The site on this target, a transcriptional regulator, posed a mixed chemical problem. A strand offered both backbone hydrogen-bonding groups and nonpolar side chains, while the neighbouring helices carried charged and polar groups. The binder, a 122-residue nanobody, had to accommodate both kinds of surface with its three CDR loops.

Target sequence: MSDVVKVVIGDRLGKGQAVARGVEAAGGVAILIPGMAADLRVGDVMHSEQADLGIAFCGSGGAGALMAANKYGYKVEHHLRSVEAGVTALRNGARVLGFGFLDTEELGRRLVEEYRRLKAEGKT

Starting nanobody: QVQLVESGGGLVQAGGSLRLSCAASGLTFSTYFMGWFRQAPGKEREFVAAITLSGTTEYADSVKGRFTISRDNSKNTQYLQMNSLKPEDTAVYYCAATRYYSLSDESSYAYWGQGTQVTVSS

The two are predicted to dock like this:
């Protein structure tokens, strides 16, 4: 029921499909936001759907657009360049993550796995 | 194979009510947003209502206050309660499913039912 990790993905310019498959492969739920303003909406959709994580890809206004999620208390980290950087950001408390050109199944899987581990440790 | 099957359509007098059902199979129902669209003869298909994973709803302005969408994940079924029906509600009603948070945009819906006819006589 509520133990399933829900991940909101800003799918501006069609990026996010591989990450979504990775999220699902790890047993999570992917919620996609299409359109040019996708990054601005990540926090709003996370809040309304009670999602655990938000992911977006570069070229969509970067830090500025994703920082709108701060109004709900979500810590945003952007300009992430590797799966390892994303995992580190989660461990540091970030829940909205902005990546470059890393729309990959591995990213989606690893982030869900790390979030689940953090939750089991009581760190979410 | 994903299948969405509508039922509950029919003929009703203006002012009356109908409840449409959409039974889903071949997908994990609880992970999809669900919607209803309709198409009247000679018109473009239009958005009617949608419901998200959390139960948040959206309605077209023309049906707001008269129609209510709901879902029962244990039965893999969504419903559209249509009250105070008007002749202009006459259309084929379609059930649809999406993962995109773009609920009124029919192009975002991946799966569609075959439709059920609703006819409202004056």
């Amino acid at each position: 029921m509520s133990d399933v990790v829900k991940v909101v993905i800003g799918d501006r310019l069609g990026k996010g499909q591989a990450v979504a498959r990775g999220v699902e492969a790890a047993g999570g739920v992917a919620i996609l936001i299409p359109g040019m303003a996708a990054d601005l909406r990540v926090g709003d959709v996370m809040h309304s759907e009670q999602a655990d994580l938000g992911i977006a890809f570069c070229g969509s206004g970067g830090a500025g657009a994703l920082m709108a999620a701060n109004k709900y208390g979500y810590k945003v980290e952007h300009h992430l360049r590797s799966v390892e950087a994303g995992v580190t950001a989660l461990r540091n408390g970030a829940r909205v993550l902005g990546f470059g050109f890393l729309d990959t199944e591995e990213l989606g899987r690893r982030l869900v796995e790390e979030y689940r581990r953090l939750k089991a440790e009581g760190k979410t | 194979q994903v299948q969405l099957v509508e039922s509950g359509g029919g003929l009703v007098q203006a002012g009356g009510s109908l409840r449409l059902s959409c039974a889903a199979s071949g997908l994990t129902f609880s992970t999809y947003f669900m919607g209803w669209f309709r198409q009247a003869p000679g018109k473009e298909r239009e958005f009617v209502a949608a419901i998200t994973l959390s139960g948040t709803t959206e309605y077209a302005d023309s049906v707001k206050g008269r129609f209510t969408i709901s879902r029962d994940n244990s039965k893999n079924t969504q419903y559209l309660q249509m009250n105070s029906l008007k002749p202009e509600d006459t259309a084929v009603y379609y059930c649809a499913a999406t993962r995109y948070y773009s609920l009124s945009d029919e192009s975002s819906y991946a799966y569609w039912g075959q439709g059920t006819q609703v006819t409202v006589s004056s």

All structures and outcomes here were computed rather than measured, and real binding may differ. Numbering runs sequentially along each chain and follows no antibody scheme. Each step made one change to the nanobody on the baseline, meaning the best design up to that point.

In the starting model, the binder's CDR3 lay along the target strand, with R99 and Y101 making backbone hydrogen bonds to target L32. In CDR1, T31 and F33 rested against target V29 and I31, respectively. In CDR2, T52, L53 and S54 gathered around target E49.

Step 1. Swapping in S102A was predicted to make the nanobody a stronger binder. This CDR3 position sat against P34 in a target loop, both before and after the change. A proline ring offers a hydroxyl no conventional hydrogen-bond partner, so a plain methyl group may have been cheaper to bury there. A102 entered the baseline.

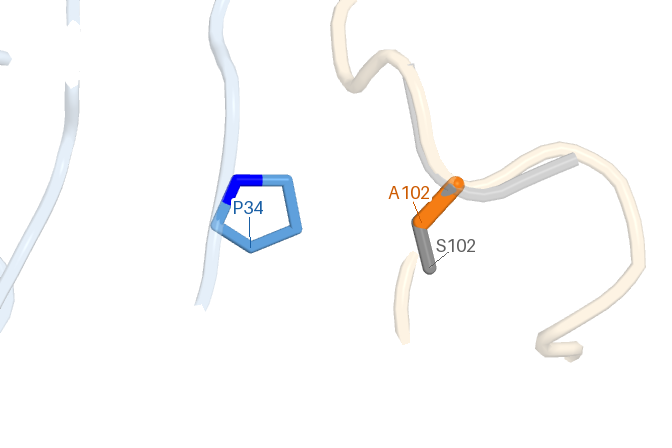
S102A beside target P34, with the old side chain in gray, the new one in orange and the target in blue. Only one of the repeated predictions is pictured each time, with dashes for its possible hydrogen bonds; the description keeps to bonds found in a majority of the models.

Step 2. The F33N variant showed sharply reduced binding in the prediction. The CDR1 phenylalanine had covered target I31, whereas asparagine found no lasting partner. CDR2 also rearranged: L53 lost its backbone hydrogen bond to target E49 and met target K6, while binder T56 picked up a bond to E49. A short, polar amide was probably a poor cover for isoleucine, and the new contacts did not compensate. F33 stayed.

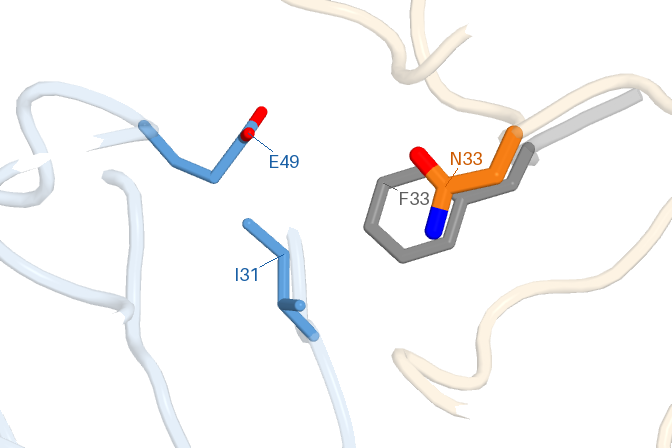
F33N, shown with target I31 and E49.

Step 3. Once T52V was in the sequence, computed affinity was lower. Valine is close to threonine in shape and still touched target E49, but it could not make the hydrogen bond that this CDR2 hydroxyl had donated. Binder Y101 gained a bond to E49 without making up the loss. The carboxylate seemed to need a polar partner at position 52, and the change was dropped.

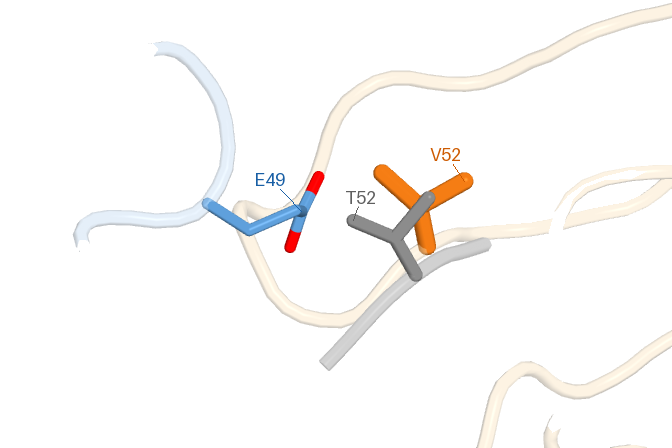
T52V next to target E49.

Step 4. Given R99T, modelled binding dropped. The CDR3 arginine had formed a salt bridge with E24 on a target helix. Threonine kept the backbone hydrogen bond to target L32 but, being short and neutral, could not replace the charge pair. That loss was the likely cost, and the baseline kept R99.

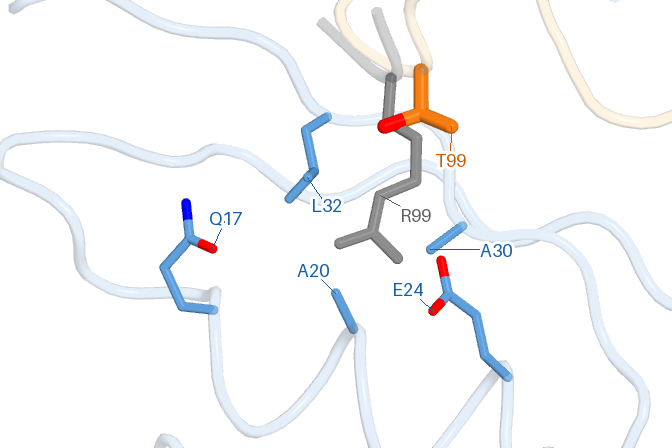
R99T among target Q17, A20, E24, A30 and L32.

Step 5. Carrying T56A, the binder was about level with the baseline in predicted binding. This CDR2 threonine had only grazed target S48 and E49, and alanine made no consistent contact. The side chain apparently contributed little in this pose. The change was not carried forward.

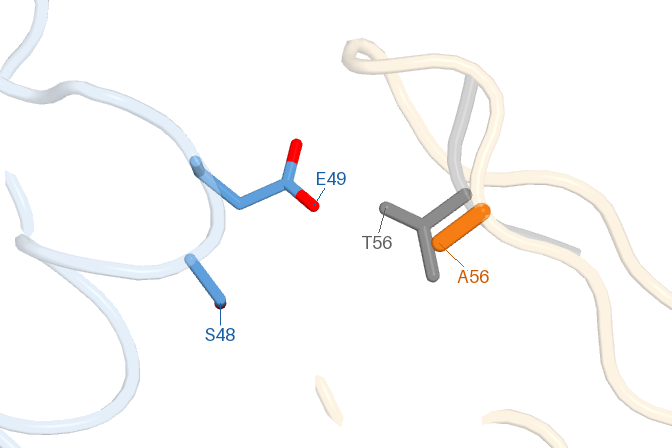
T56A near target S48 and E49.

Step 6. Swapping in R99L left the nanobody a much weaker binder by prediction. Arginine had supplied the salt bridge to target E24 and a backbone bond to target L32. The leucine variant could not be placed reliably on the target, so its contacts could not be read. Removing the positive charge beside a carboxylate plausibly contributed, but why leucine fared worse than threonine remained unexplained. The baseline stood.

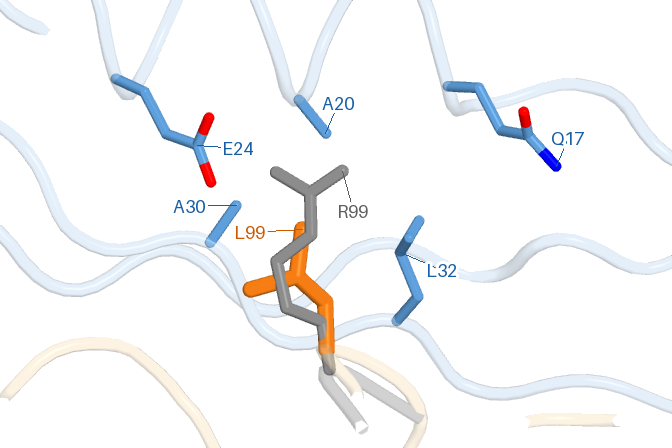
R99L, with target Q17, A20, E24, A30 and L32.

Step 7. The A102I variant showed greatly reduced predicted binding. Isoleucine lay against target P34 just as alanine had, so the contacts alone did not account for the result. Taken with the serine comparison, it suggested a tight space that suited a small nonpolar group and could not comfortably take a bulky, β-branched one. A102 was retained.

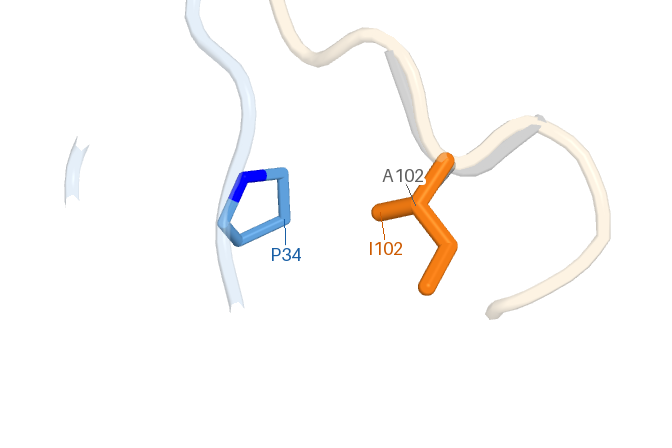
A102I beside target P34.

Step 8. With F33M in the sequence, expected affinity was higher. Methionine preserved the contact with target I31 that asparagine had lost, and binder Y101 gained a hydrogen bond to target E49. A flexible nonpolar chain may have fitted around I31 better than a rigid ring. The added bond was a less certain explanation, since it had also appeared with T52V. M33 joined A102 in the baseline.

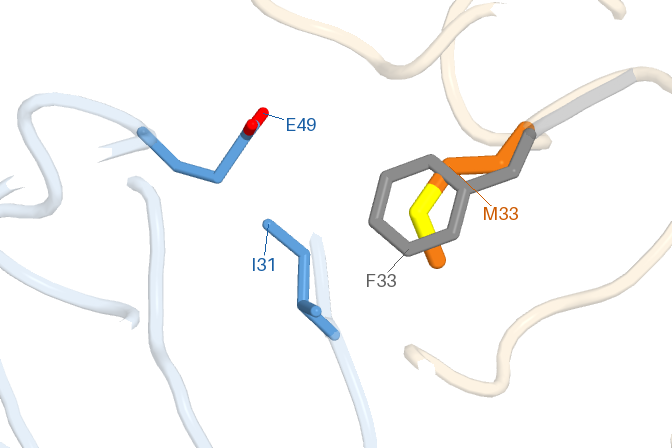
F33M, shown with target I31 and E49.

Step 9. Given S54F, computed binding fell. This CDR2 serine had hydrogen-bonded to target E49 through both its backbone and its hydroxyl. Phenylalanine gave up those bonds and spread across target K6, V29, I31, E49 and A51.

The disturbance reached all three loops. Binder T31 moved from target V29 to E24, L53 lost its backbone bond to target E49, and R99 lost its backbone bond to target L32. Binder T56 settled against E49 and bonded to it. The wider contact of the ring apparently did not repay the broken hydrogen bonds, and S54 stayed.

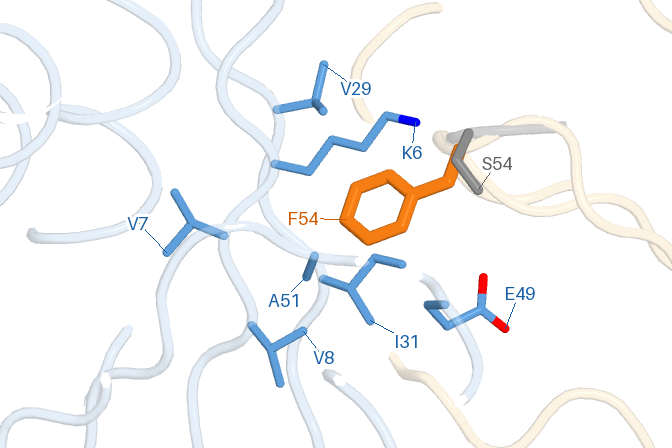
S54F with the old binder laid onto the new pose, among target residues including K6, V29, I31, E49 and A51.

Step 10. Carrying R99Y, the binder was severely impaired in modelled binding relative to the baseline. Tyrosine kept the backbone bond to target L32 and leaned against that residue, but the salt bridge and close contact with target E24 were gone. Binder M33 also came away from target I31. Another neutral residue had thus failed to replace arginine, and this one may also have disturbed the neighbouring fit. The change was discarded.

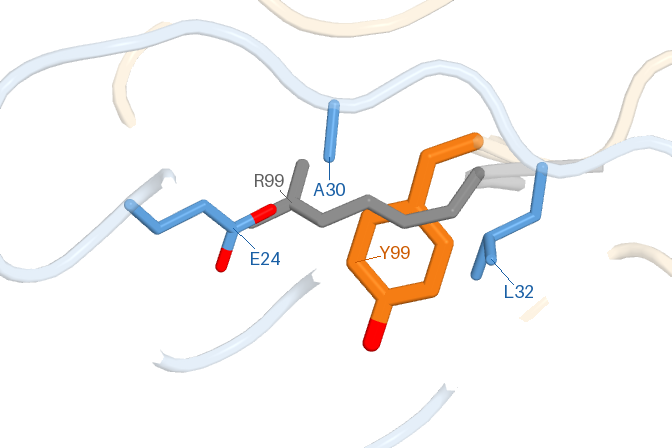
R99Y near target E24, A30 and L32.

Step 11. Swapping in S30R left the nanobody about as good a binder in the prediction. The CDR1 serine had brushed target M1, and arginine made similarly faint contact with target V4 and V29. The position seemed peripheral, and the added charge found no acidic partner. The baseline kept S30.

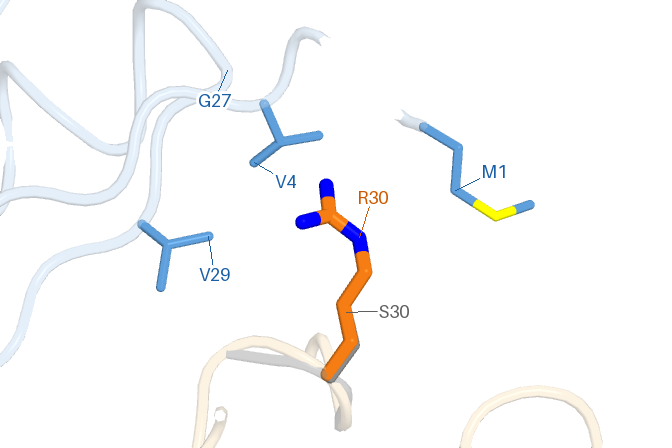
S30R, with target M1, V4, G27 and V29.

Step 12. The R99K variant showed improved predicted binding. Lysine retained both the salt bridge to target E24 and the backbone bond to target L32, although it no longer pressed against E24 as arginine had. Set beside threonine, leucine and tyrosine, this pointed to positive charge as the important property. The contacts did not reveal why lysine surpassed arginine, though its smaller charged tip may have been easier to accommodate. K99 was carried forward with M33 and A102.

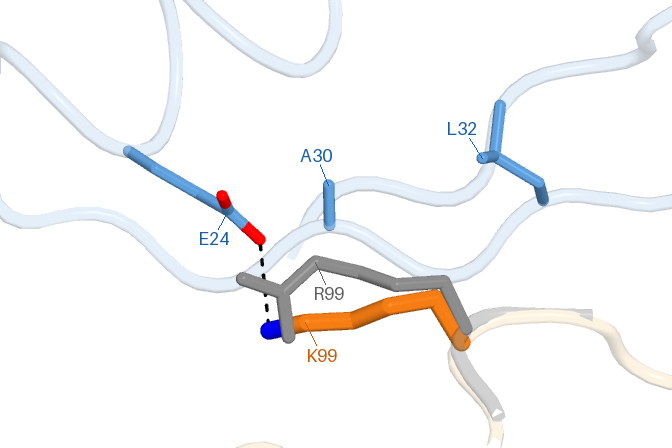
R99K near target E24, A30 and L32.

Step 13. Once Y101G was in the sequence, computed affinity was far lower. This CDR3 tyrosine had lain against target I31, V45 and E49, with its hydroxyl bonded to target S48 and E49 and its backbone to target L32 and R41. With glycine, no dependable arrangement of the complex emerged. Removing the side chain probably emptied the space between strand and helix, and may also have loosened the loop. Y101 stayed.

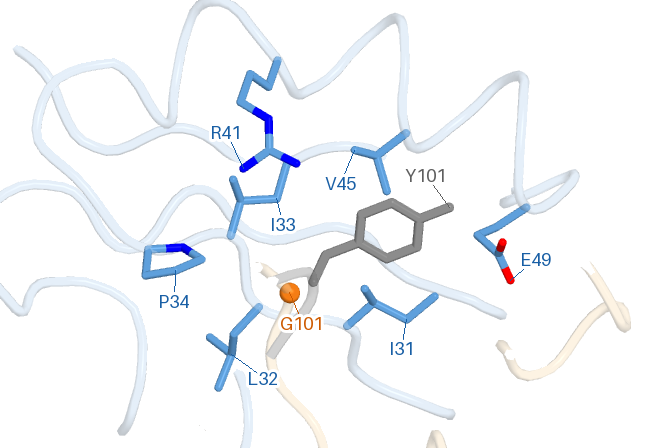
Y101G laid onto the earlier design's pose, with target I31, L32, I33, P34, R41, V45 and E49.

Step 14. Given M33N, predicted binding dropped steeply. Asparagine again failed to hold contact with target I31. As before, binder L53 lost its backbone bond to target E49 and met target K6, while binder T56 bonded to E49. This time binder S54 also lost its bond to the backbone of target S48. A similar result on two baselines supported the inference that nonpolar contact at position 33 helped keep CDR2 seated. M33 was retained.

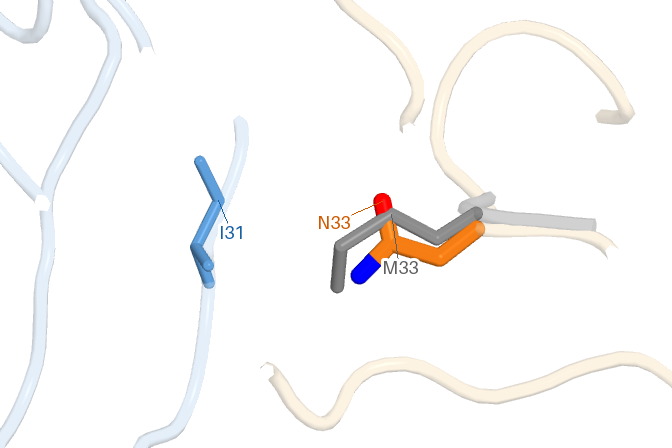
M33N beside target I31.

Step 15. Carrying Y101I, the binder was essentially unchanged from the baseline in modelled binding. Isoleucine lost the hydroxyl's bonds to target S48 and E49. It kept the contacts with target I31, V45 and E49, added one with target I33, and preserved the backbone bonds to target L32 and R41. In contrast with glycine, this suggested that hydrophobic bulk mattered more than the ring or hydroxyl, although the new contact may have offset the lost bonds. The baseline kept Y101.

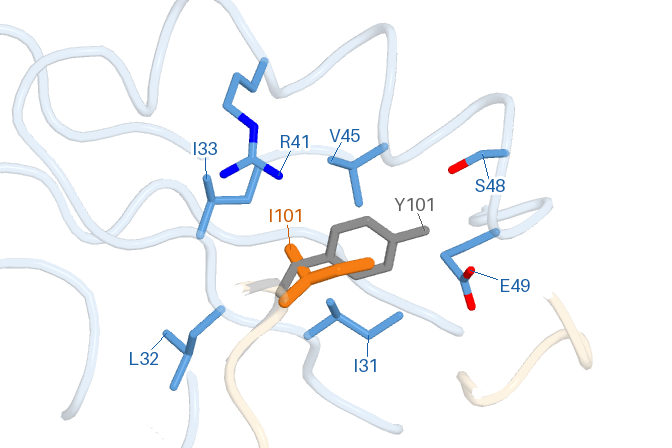
Y101I among target I31, L32, I33, R41, V45, S48 and E49.

The best design overall was F33M+R99K+S102A. It was predicted to bind far better than the starting nanobody, and its interface was modelled with confidence.

Final nanobody: QVQLVESGGGLVQAGGSLRLSCAASGLTFSTYMMGWFRQAPGKEREFVAAITLSGTTEYADSVKGRFTISRDNSKNTQYLQMNSLKPEDTAVYYCAATKYYALSDESSYAYWGQGTQVTVSS

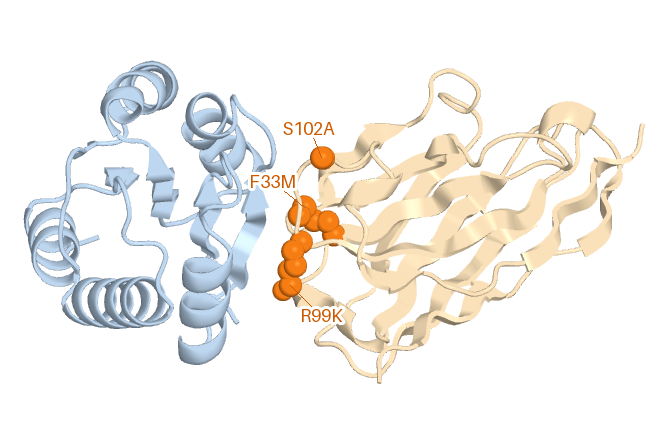
The whole final complex, with the target in pale blue, the binder in pale orange and the side chains changed by F33M+R99K+S102A as orange spheres.

The predictions favored a binder whose CDR3 backbone paired with target L32 through positions 99 and 101. Around that pairing, they favored a positive charge at 99 for target E24, with lysine ahead of arginine; a substantial hydrophobic side chain at 101, either tyrosine or isoleucine, over target I31 and V45; and a small alanine at 102 against target P34. Binder Y100 bonded to target D11 and Q17 and contacted L32 and P34, but like binder T31 and L53 it was never varied, so its preferences remained unknown.

In the other loops, the predictions favored a nonpolar residue at 33 to cover target I31, with methionine ahead of phenylalanine, and small hydroxyl-bearing residues at 52 and 54 to bond with target E49. Positions 30 and 56 were indifferent to the changes tried. The changes to avoid, by these predictions, were a neutral residue at 99, glycine at 101, branched bulk at 102, a short polar side chain at 33, and nonpolar replacements at 52 or 54, even one that touched more of the target.